The starting design is a 65-residue minibinder with three helices, set against a Rap1a/Tai family immunity protein from an unclassified Bradyrhizobium. Every structure and binding effect described here is predicted; none is measured.

Target sequence: MLSGGSVRALDANYNTANTLMPGCRLALIPTASNDPFDQGFCMGLVYGIIFNSDACIPTSVTRAQAVRAVVQYIDAQPARIHESFAKLADAAITATWPCKP

Starting design: PTKEEKELAKALLVGAAAAYFPDLFSEDKLVSEEEFERLLEEAVKKLKEKGVFEAVEIYEKYYLN

The predicted pose of the binder on its target:
């Protein structure tokens, strides 16, 4: 029963965009108090993806700004929401802050 | 493991740590890579102390191996 939380972390975890996007959208709403675990998980996932990314993100960029870029990118890709969130988020970050042409 | 699997493993660790310990990774702006690595080490320690092993095992399997 309590292992459901860890299953959610790993299972949400097929890591598809359609599974994780609700938490990401809530994370962008300052007054949202629903599902704080899912919101934190999304913020942490994006944060971790950034530090593995090949992008050139300015130091002034905030977590919320990065998550917003990810959400906007994925929302433009409805045919791909079954794909890995990490893959799509990395693509979003790289497209938003490219290092090289 | 693929690049995506390695990125997933690190992201899962950070996600779990941020979800269980909201004060970790709470900075609004991106921290330095050095601070990030320190926070990863703290996250592993705290998750193990809390008994949340799944994200830690994935991270250690794919990222540290």
């Amino acid at each position: 029963m309590l292992s459901g939380g860890s299953v959610r972390a790993l299972d949400a975890n097929y890591n598809t965009a359609n599974t994780l996007m609700p938490g990401c959208r809530l994370a962008l709403i300052p007054t949202a108090s629903n599902d704080p675990f899912d919101q934190g998980f999304c913020m942490g996932l994006v944060y971790g993806i950034i530090f593995n990314s090949d992008a050139c993100i300015p130091t002034s960029v905030t977590r919320a700004q990065a998550v917003r870029a990810v959400v906007q990118y994925i929302d433009a890709q409805p045919a791909r929401i079954h794909e890995s969130f990490a893959k799509l988020a990395d693509a979003a970050i790289t497209a938003t802050w490219p290092c090289k042409p | 493991p693929t690049k995506e699997e390695k990125e997933l493993a690190k992201a899962l660790l950070v996600g779990a740590a941020a979800a269980y310990f909201p004060d970790l990774f709470s900075e609004d702006k991106l921290v330095s890579e050095e601070e990030f690595e320190r926070l990863l080490e703290e996250a592993v320690k705290k998750l193990k102390e809390k008994g949340v092993f799944e994200a830690v095992e994935i991270y250690e399997k794919y990222y540290l191996n």

The binder's first helix lies along a helical stretch of the target running from Phe37 to Asn52. The loop that follows hydrogen-bonds through its backbone to target Arg63, the second helix covers target Tyr47 and Phe51, and the third reaches target Ser6 and Leu10. Each round mutates the template, meaning the best design so far.

## Round 1: position 15

The mutation is glycine 15 to isoleucine, in the first helix, where the glycine only grazes target Gly40, Phe41, Gly44 and Leu45. The predicted hold on the target is looser, and the template stays. The variant has no reliable placement, but a large, branched side chain plausibly crowds the closely approaching target helix.

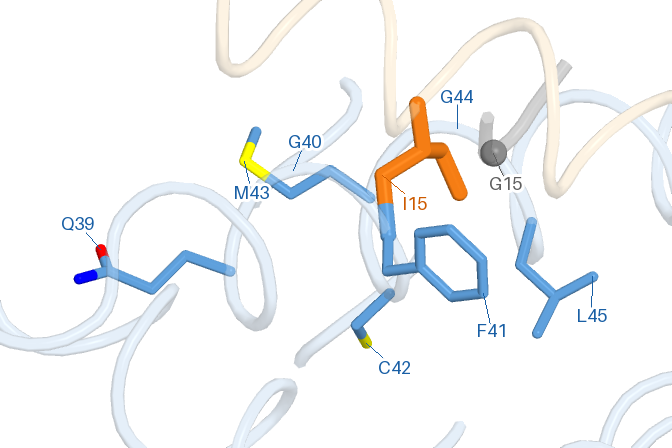
Glycine 15 to isoleucine, with the old residue in gray, the new in orange, and target residues including Gly40, Phe41, Gly44 and Leu45 in blue. Dashes in these pictures mark polar contacts in a single prediction; only those that persist from model to model count as bonds in the text.

## Round 2: position 28

Aspartate 28 to tyrosine alters a loop residue whose backbone hydrogen-bonds to the backbone of target Arg63. This variant is predicted to bind worse and is set aside. Its contacts are uncertain. A backbone bond needs no particular side chain, so the ring may instead disturb the loop's shape.

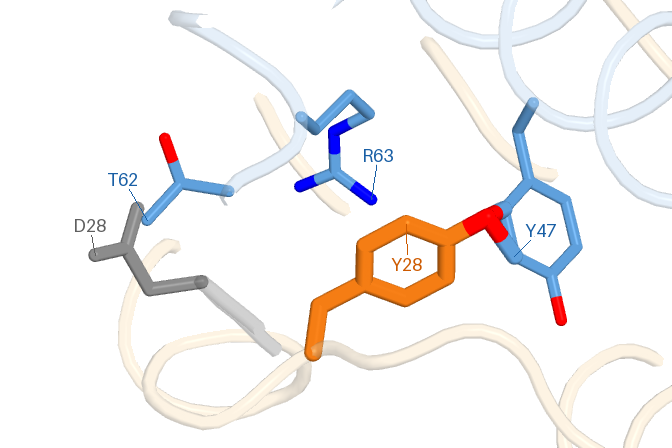
Aspartate 28 to tyrosine, with target Tyr47, Thr62 and Arg63.

## Round 3: positions 25 and 63

Phenylalanine 25 to tyrosine comes with tyrosine 63 to tryptophan. Binder Phe25, in the loop, rests on target Tyr47 and makes a backbone hydrogen bond to target Arg63; binder Tyr63, in the third helix, has no consistent contact. With both mutations, the modelled association seems to deteriorate, and neither is kept. No dependable pose emerges. The added hydroxyl may be costly to bury, but the two effects cannot be separated.

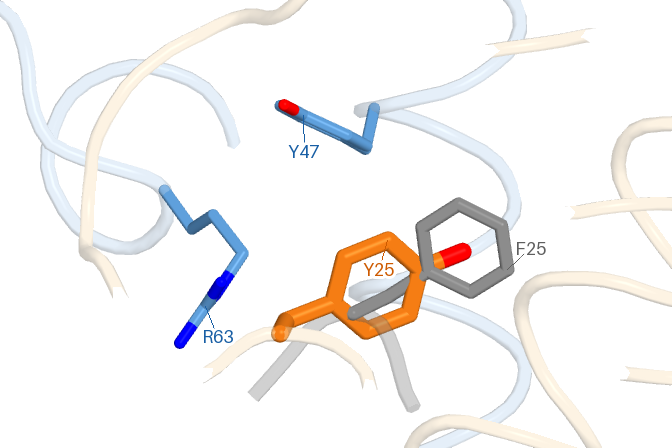
Phenylalanine 25 to tyrosine, with target Tyr47 and Arg63.

## Round 4: positions 15 and 28

This round pairs glycine 15 to tyrosine with aspartate 28 to tryptophan. The glycine skims the target helix around Phe41 and Gly44, and the aspartate bonds backbone to backbone with target Arg63. The computed hold is looser, so the template stands. The binder's position is unresolved. Excess bulk at either site would fit the earlier single mutations.

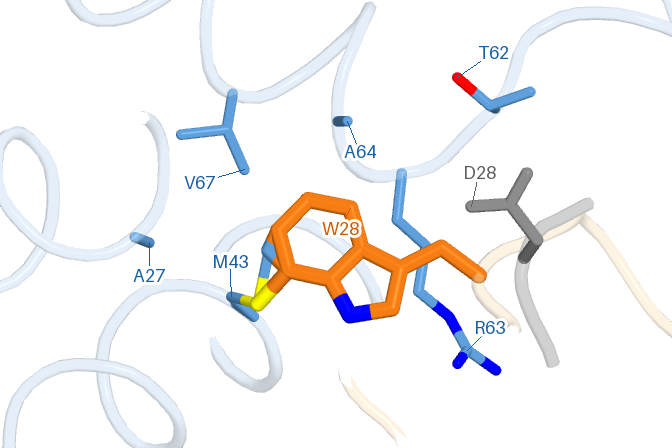
Aspartate 28 to tryptophan, with target Met43, Thr62, Arg63 and Ala64.

## Round 5: positions 3 and 31

The mutations are lysine 3 to arginine and valine 31 to isoleucine. Binder Lys3, early in the first helix, forms a salt bridge with target Asp54, while the loop's Val31 brushes target Tyr47 and Phe51. The variant is expected to bind worse and is dropped. Both substitutions are conservative, and without a trustworthy pose the contacts offer no explanation.

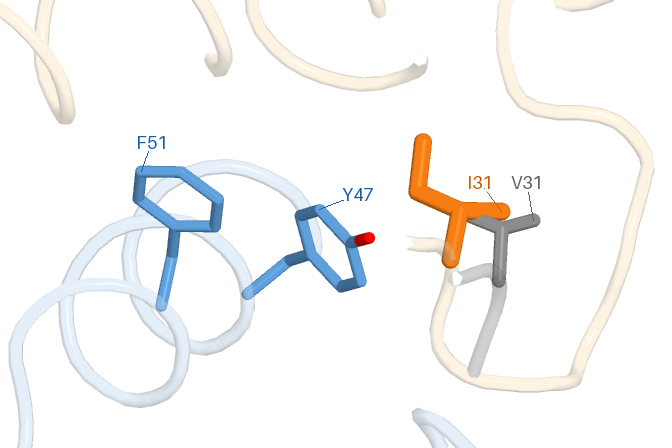
Valine 31 to isoleucine, with target Tyr47 and Phe51.

## Round 6: position 14

Valine 14 to glutamine replaces a first-helix residue that sits against target Gly44 and Tyr47. With glutamine, the predicted association seems to weaken, and valine stays. New contacts cannot be assigned. A glycine and an aromatic ring make a largely nonpolar surface, which probably suits valine better than an amide needing hydrogen-bond partners.

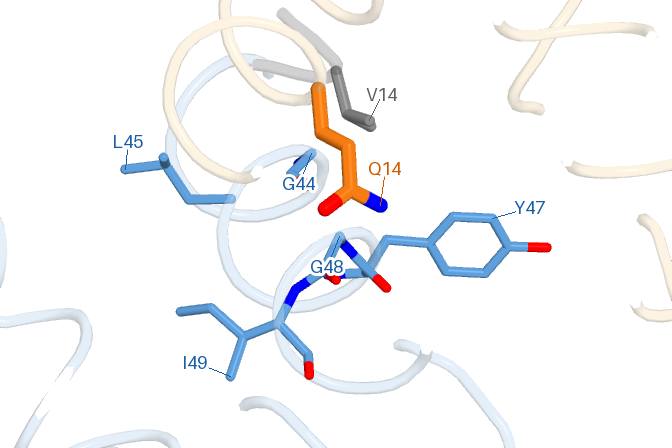
Valine 14 to glutamine, laid onto the template's pose, with target Gly44, Tyr47 and Gly48.

## Round 7: positions 7 and 8

Glutamate 7 to aspartate and leucine 8 to lysine change neighbours in the first helix. The glutamate lies against target Asn52, near the like charge of target Asp90, and the leucine touches target Asn15. The modelled grip loosens, and the pair is discarded. The complex is too uncertain to read; either the shorter acid or the charge replacing a hydrophobic side chain could be responsible.

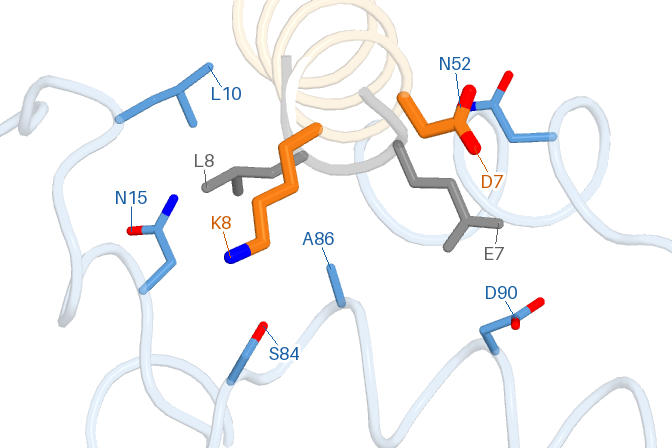
Leucine 8 to lysine and glutamate 7 to aspartate, with target Leu10, Asn15, Asn52 and Asp90.

## Round 8: position 11

Alanine 11 to tryptophan falls midway along the first helix, where the alanine's methyl meets target Leu45. The tryptophan variant is computed to bind worse, leaving the template unchanged. It cannot be placed with confidence. The likely difficulty is fitting an indole ring between two helices that meet at an alanine.

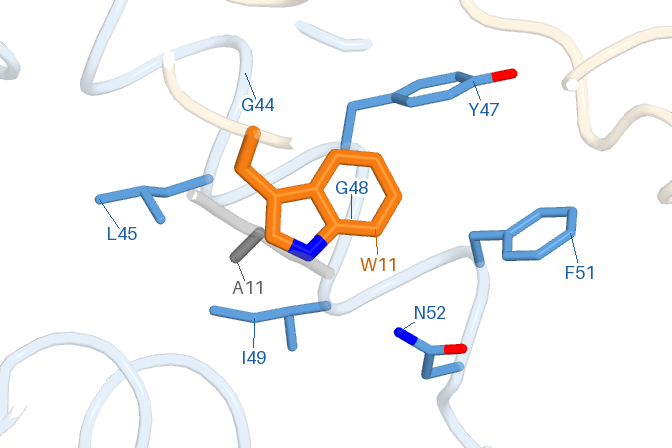
Alanine 11 to tryptophan, with target Gly44, Leu45, Gly48 and Ile49.

## Round 9: positions 4 and 28

Glutamate 4 to glutamine accompanies aspartate 28 to tyrosine. Binder Glu4, in the first helix, just reaches target Lys87, and binder Asp28 makes the backbone bond to target Arg63. The predicted association seems to deteriorate, so neither carries forward. No clear binding mode appears. The tyrosine is already unfavorable alone; the glutamine does not rescue it, and its own effect is unknown.

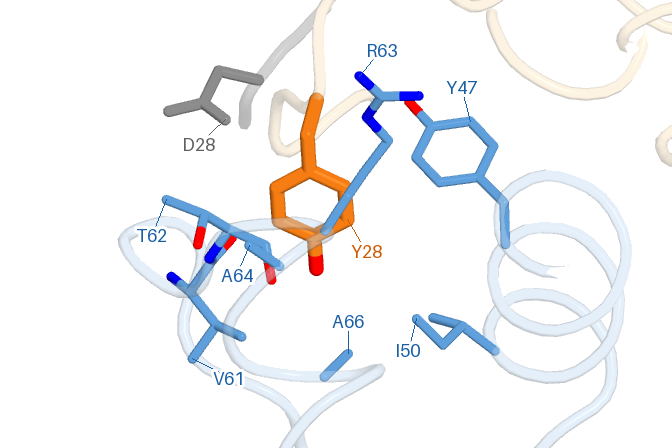
Aspartate 28 to tyrosine, laid onto the template's pose, with target Tyr47, Val61, Thr62 and Arg63.

## Round 10: position 26

Serine 26 to aspartate changes another loop residue with a backbone hydrogen bond to target Arg63. The expected hold is looser, and serine remains. An acid near an arginine might form a salt bridge, but there is no reliable structure to show one, and the loss goes unexplained.

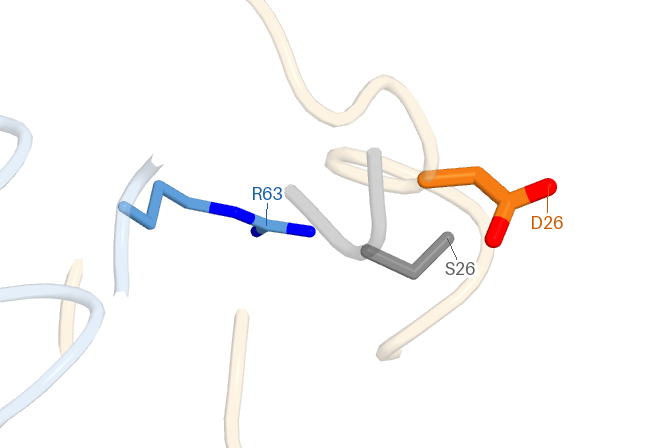
Serine 26 to aspartate, with target Arg63.

## Round 11: positions 14 and 54

Valine 14 to asparagine is combined with glutamate 54 to isoleucine. The valine contacts target Gly44 and Tyr47; the glutamate, in the third helix, touches and hydrogen-bonds to target Ser6. The variant is predicted to bind worse and is not kept. Its pose is undetermined. An amide at position 14 echoes round 6, but isoleucine also lacks side-chain hydrogen bonding, so either may contribute.

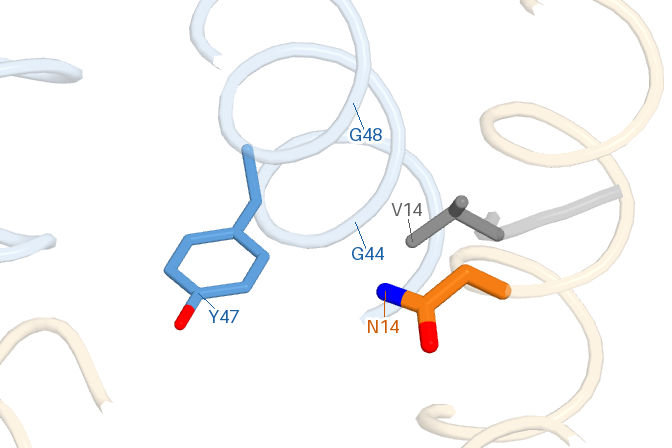
Valine 14 to asparagine, with target Gly44, Tyr47 and Gly48.

## Round 12: position 10

Lysine 10 to methionine replaces a first-helix residue that leans on target Asn52 and hydrogen-bonds to it. With methionine, the modelled association seems to improve greatly, and this variant becomes the template.

Binder Met10 gives up the hydrogen bond and settles against target Gly48 and Phe51. A glycine in a helix leaves a shallow hollow, here bordered by an aromatic ring. A flexible, uncharged side chain probably fills it without the cost of stripping water from a lysine, which would more than repay the lost polar contact.

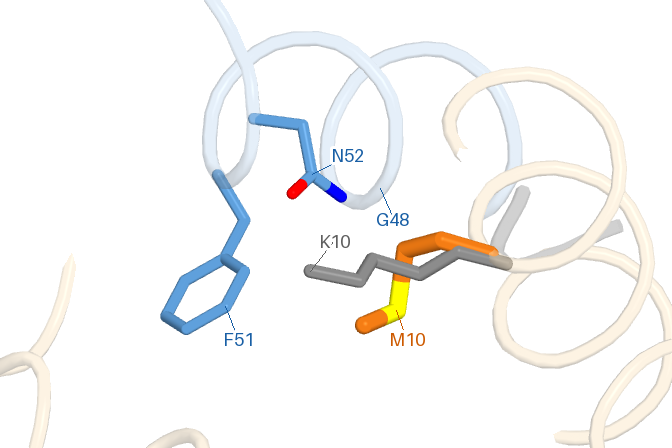
Lysine 10 to methionine, with target Gly48, Phe51 and Asn52.

## Round 13: position 30

Leucine 30 to proline alters the loop where the leucine nestles against target Tyr47 and Ile50. The predicted hold is far looser than that of the Met10 template, which stays. No credible pose remains. Proline has less hydrophobic reach, lacks a backbone NH and restricts the chain, so it may spoil both packing and loop geometry.

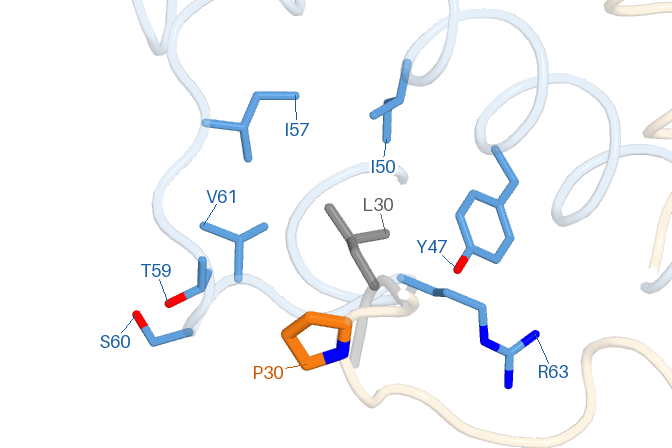
Leucine 30 to proline, laid onto the template's pose, with target Tyr47, Ile50, Ile57 and Val61.

## Round 14: positions 7 and 15

Glutamate 7 to aspartate now comes with glycine 15 to histidine. In the template, the glutamate sits near the like charge of target Asp90, and the glycine lightly touches target Gly40, Phe41, Gly44 and Leu45. The variant is computed to bind far worse and is dropped.

The binder shifts, with its Asp7 against target Ile49 and its His15 against target Phe37, Gly40 and Phe41. Binder Leu8 gains target Phe41 and Leu45, and binder Ala11 also reaches that phenylalanine. However, binder Val14 leaves target Gly48, and binder Ala19 leaves target Phe37 and Phe41. Histidine may lever the helix out of its seat, though the aspartate is never tested alone. New contacts can evidently come at the price of existing ones.

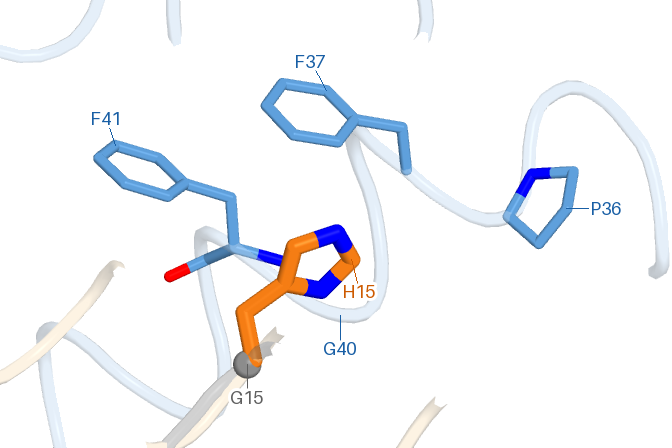
Glycine 15 to histidine, with the old binder laid onto the new pose beside target Phe37, Gly40 and Phe41.

## Round 15: position 29

Lysine 29 to glutamate reverses the charge of a loop residue in glancing contact with target Tyr47, Thr59, Val61 and Thr62. The predicted association seems to hold about level, and the template keeps its lysine. The glutamate rests on target Ser60. The indifference suggests that the sign of the charge matters little here.

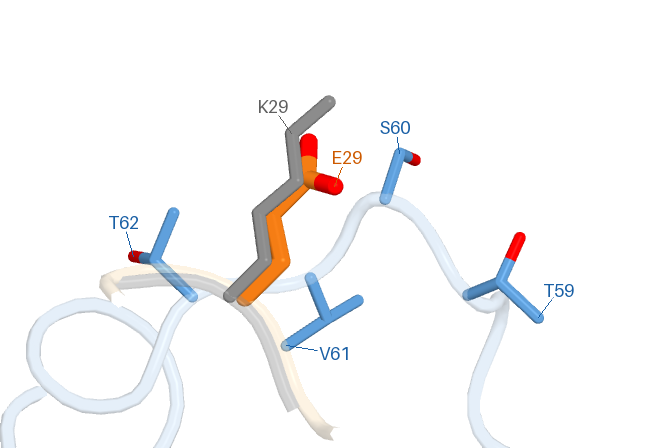
Lysine 29 to glutamate, with target Thr59, Ser60, Val61 and Thr62.

## Round 16: positions 15 and 52

Glycine 15 to alanine is paired with valine 52 to alanine. The glycine skims target Gly40, Phe41, Gly44 and Leu45; the valine, in the loop before the third helix, has no lasting target contact. The computed hold is tighter, and both mutations join Met10 in the template.

Binder Ala15 now fits against target Phe41 and Leu45, while binder Ala52 still makes no regular contact. A methyl may fill space too tight for larger side chains, and alanine also favors a helix more than glycine does. Neither mutation is tested alone, however, so an indirect effect from position 52 remains possible.

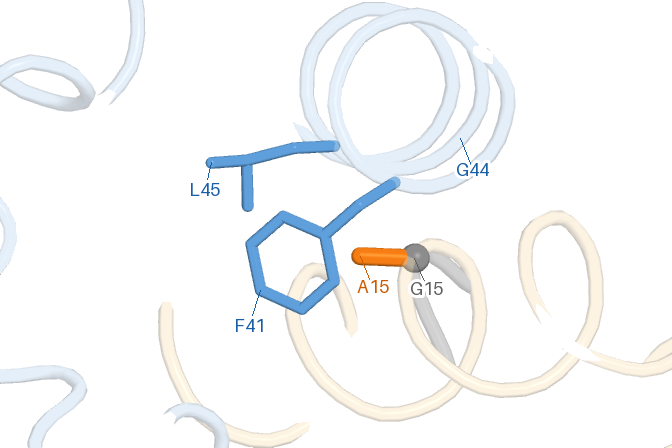
Glycine 15 to alanine, with target Phe41, Gly44 and Leu45.

## Round 17: positions 19 and 28

The mutations are alanine 19 to lysine and aspartate 28 to proline. The alanine, late in the first helix, contacts target Phe37 and Phe41. The aspartate touches target Thr62 and bonds to the backbone of target Arg63. The variant is predicted to bind better and becomes the template.

Binder Lys19 keeps only the contact with target Phe37. Binder Pro28 loses target Thr62 but retains the backbone bond. Proline may stiffen the loop in a suitable shape, and lysine's hydrocarbon stem can lie along an aromatic ring, but the contacts alone neither explain the gain nor assign it to one mutation.

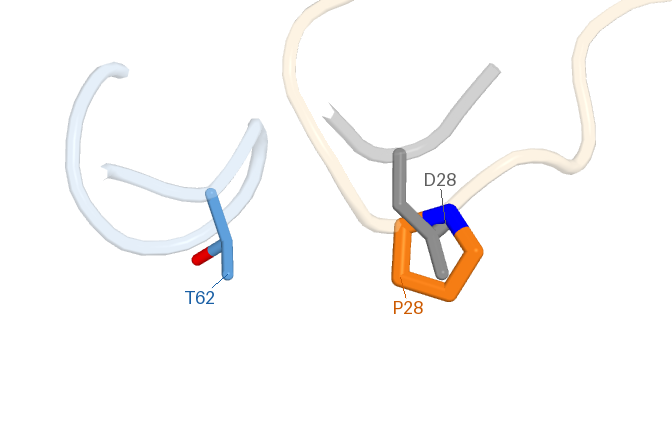
Aspartate 28 to proline, with target Thr62.

## The resulting design

The round 17 design is the best overall, with predicted binding far better than at the start. It carries lysine 10 to methionine, glycine 15 to alanine, alanine 19 to lysine, aspartate 28 to proline and valine 52 to alanine, and its interface is modelled with confidence.

Final design: PTKEEKELAMALLVAAAAKYFPDLFSEPKLVSEEEFERLLEEAVKKLKEKGAFEAVEIYEKYYLN

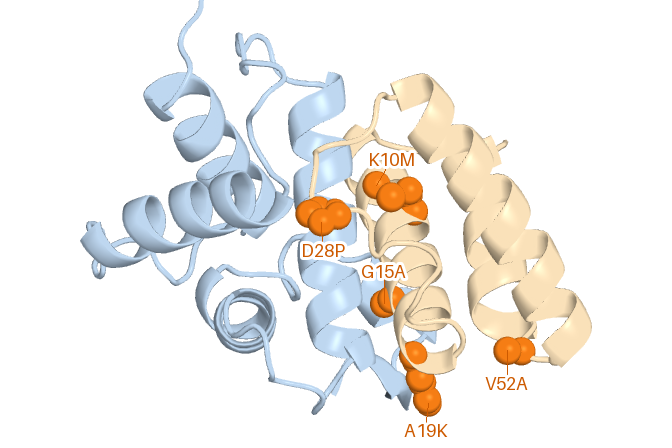
The whole final complex, with the target in pale blue, the binder in pale orange, and side chains that differ from the start as orange spheres.

## What this target wants

The predictions favor a closely fitting, nonpolar helix face against target Phe37, Phe41, Gly44 and Leu45. That means binder Leu8 and Leu12, small residues at 11 and 15, and a compact hydrophobe at 14. Methionine at binder position 10 is the clearest single gain, although in the final model its contact has moved to target Gly44. Polar residues suit the start of the helix, where binder Glu4 and Glu7 hydrogen-bond to target Ser84 and Asn52 respectively.

They also favor a loop whose backbone bonds to target Tyr47, Val61 and Arg63, anchored by binder Leu30 against target Tyr47 and Ile50. Proline is accommodated at binder position 28, and either charge at 29. Larger hydrophobes complete the interface: binder Phe25 on target Met43, binder Phe36 on target Tyr47 and Phe51, and binder Ile58 and Tyr62 on target Leu10.

On the binder, the predictions disfavor bulk at 11 or 15, an amide at 14, aspartate at 26, an aromatic ring at 28 and, especially, proline at 30. Most of these warnings come from the starting design, whose pose is lost even with conservative mutations, so they may partly reflect a fragile template.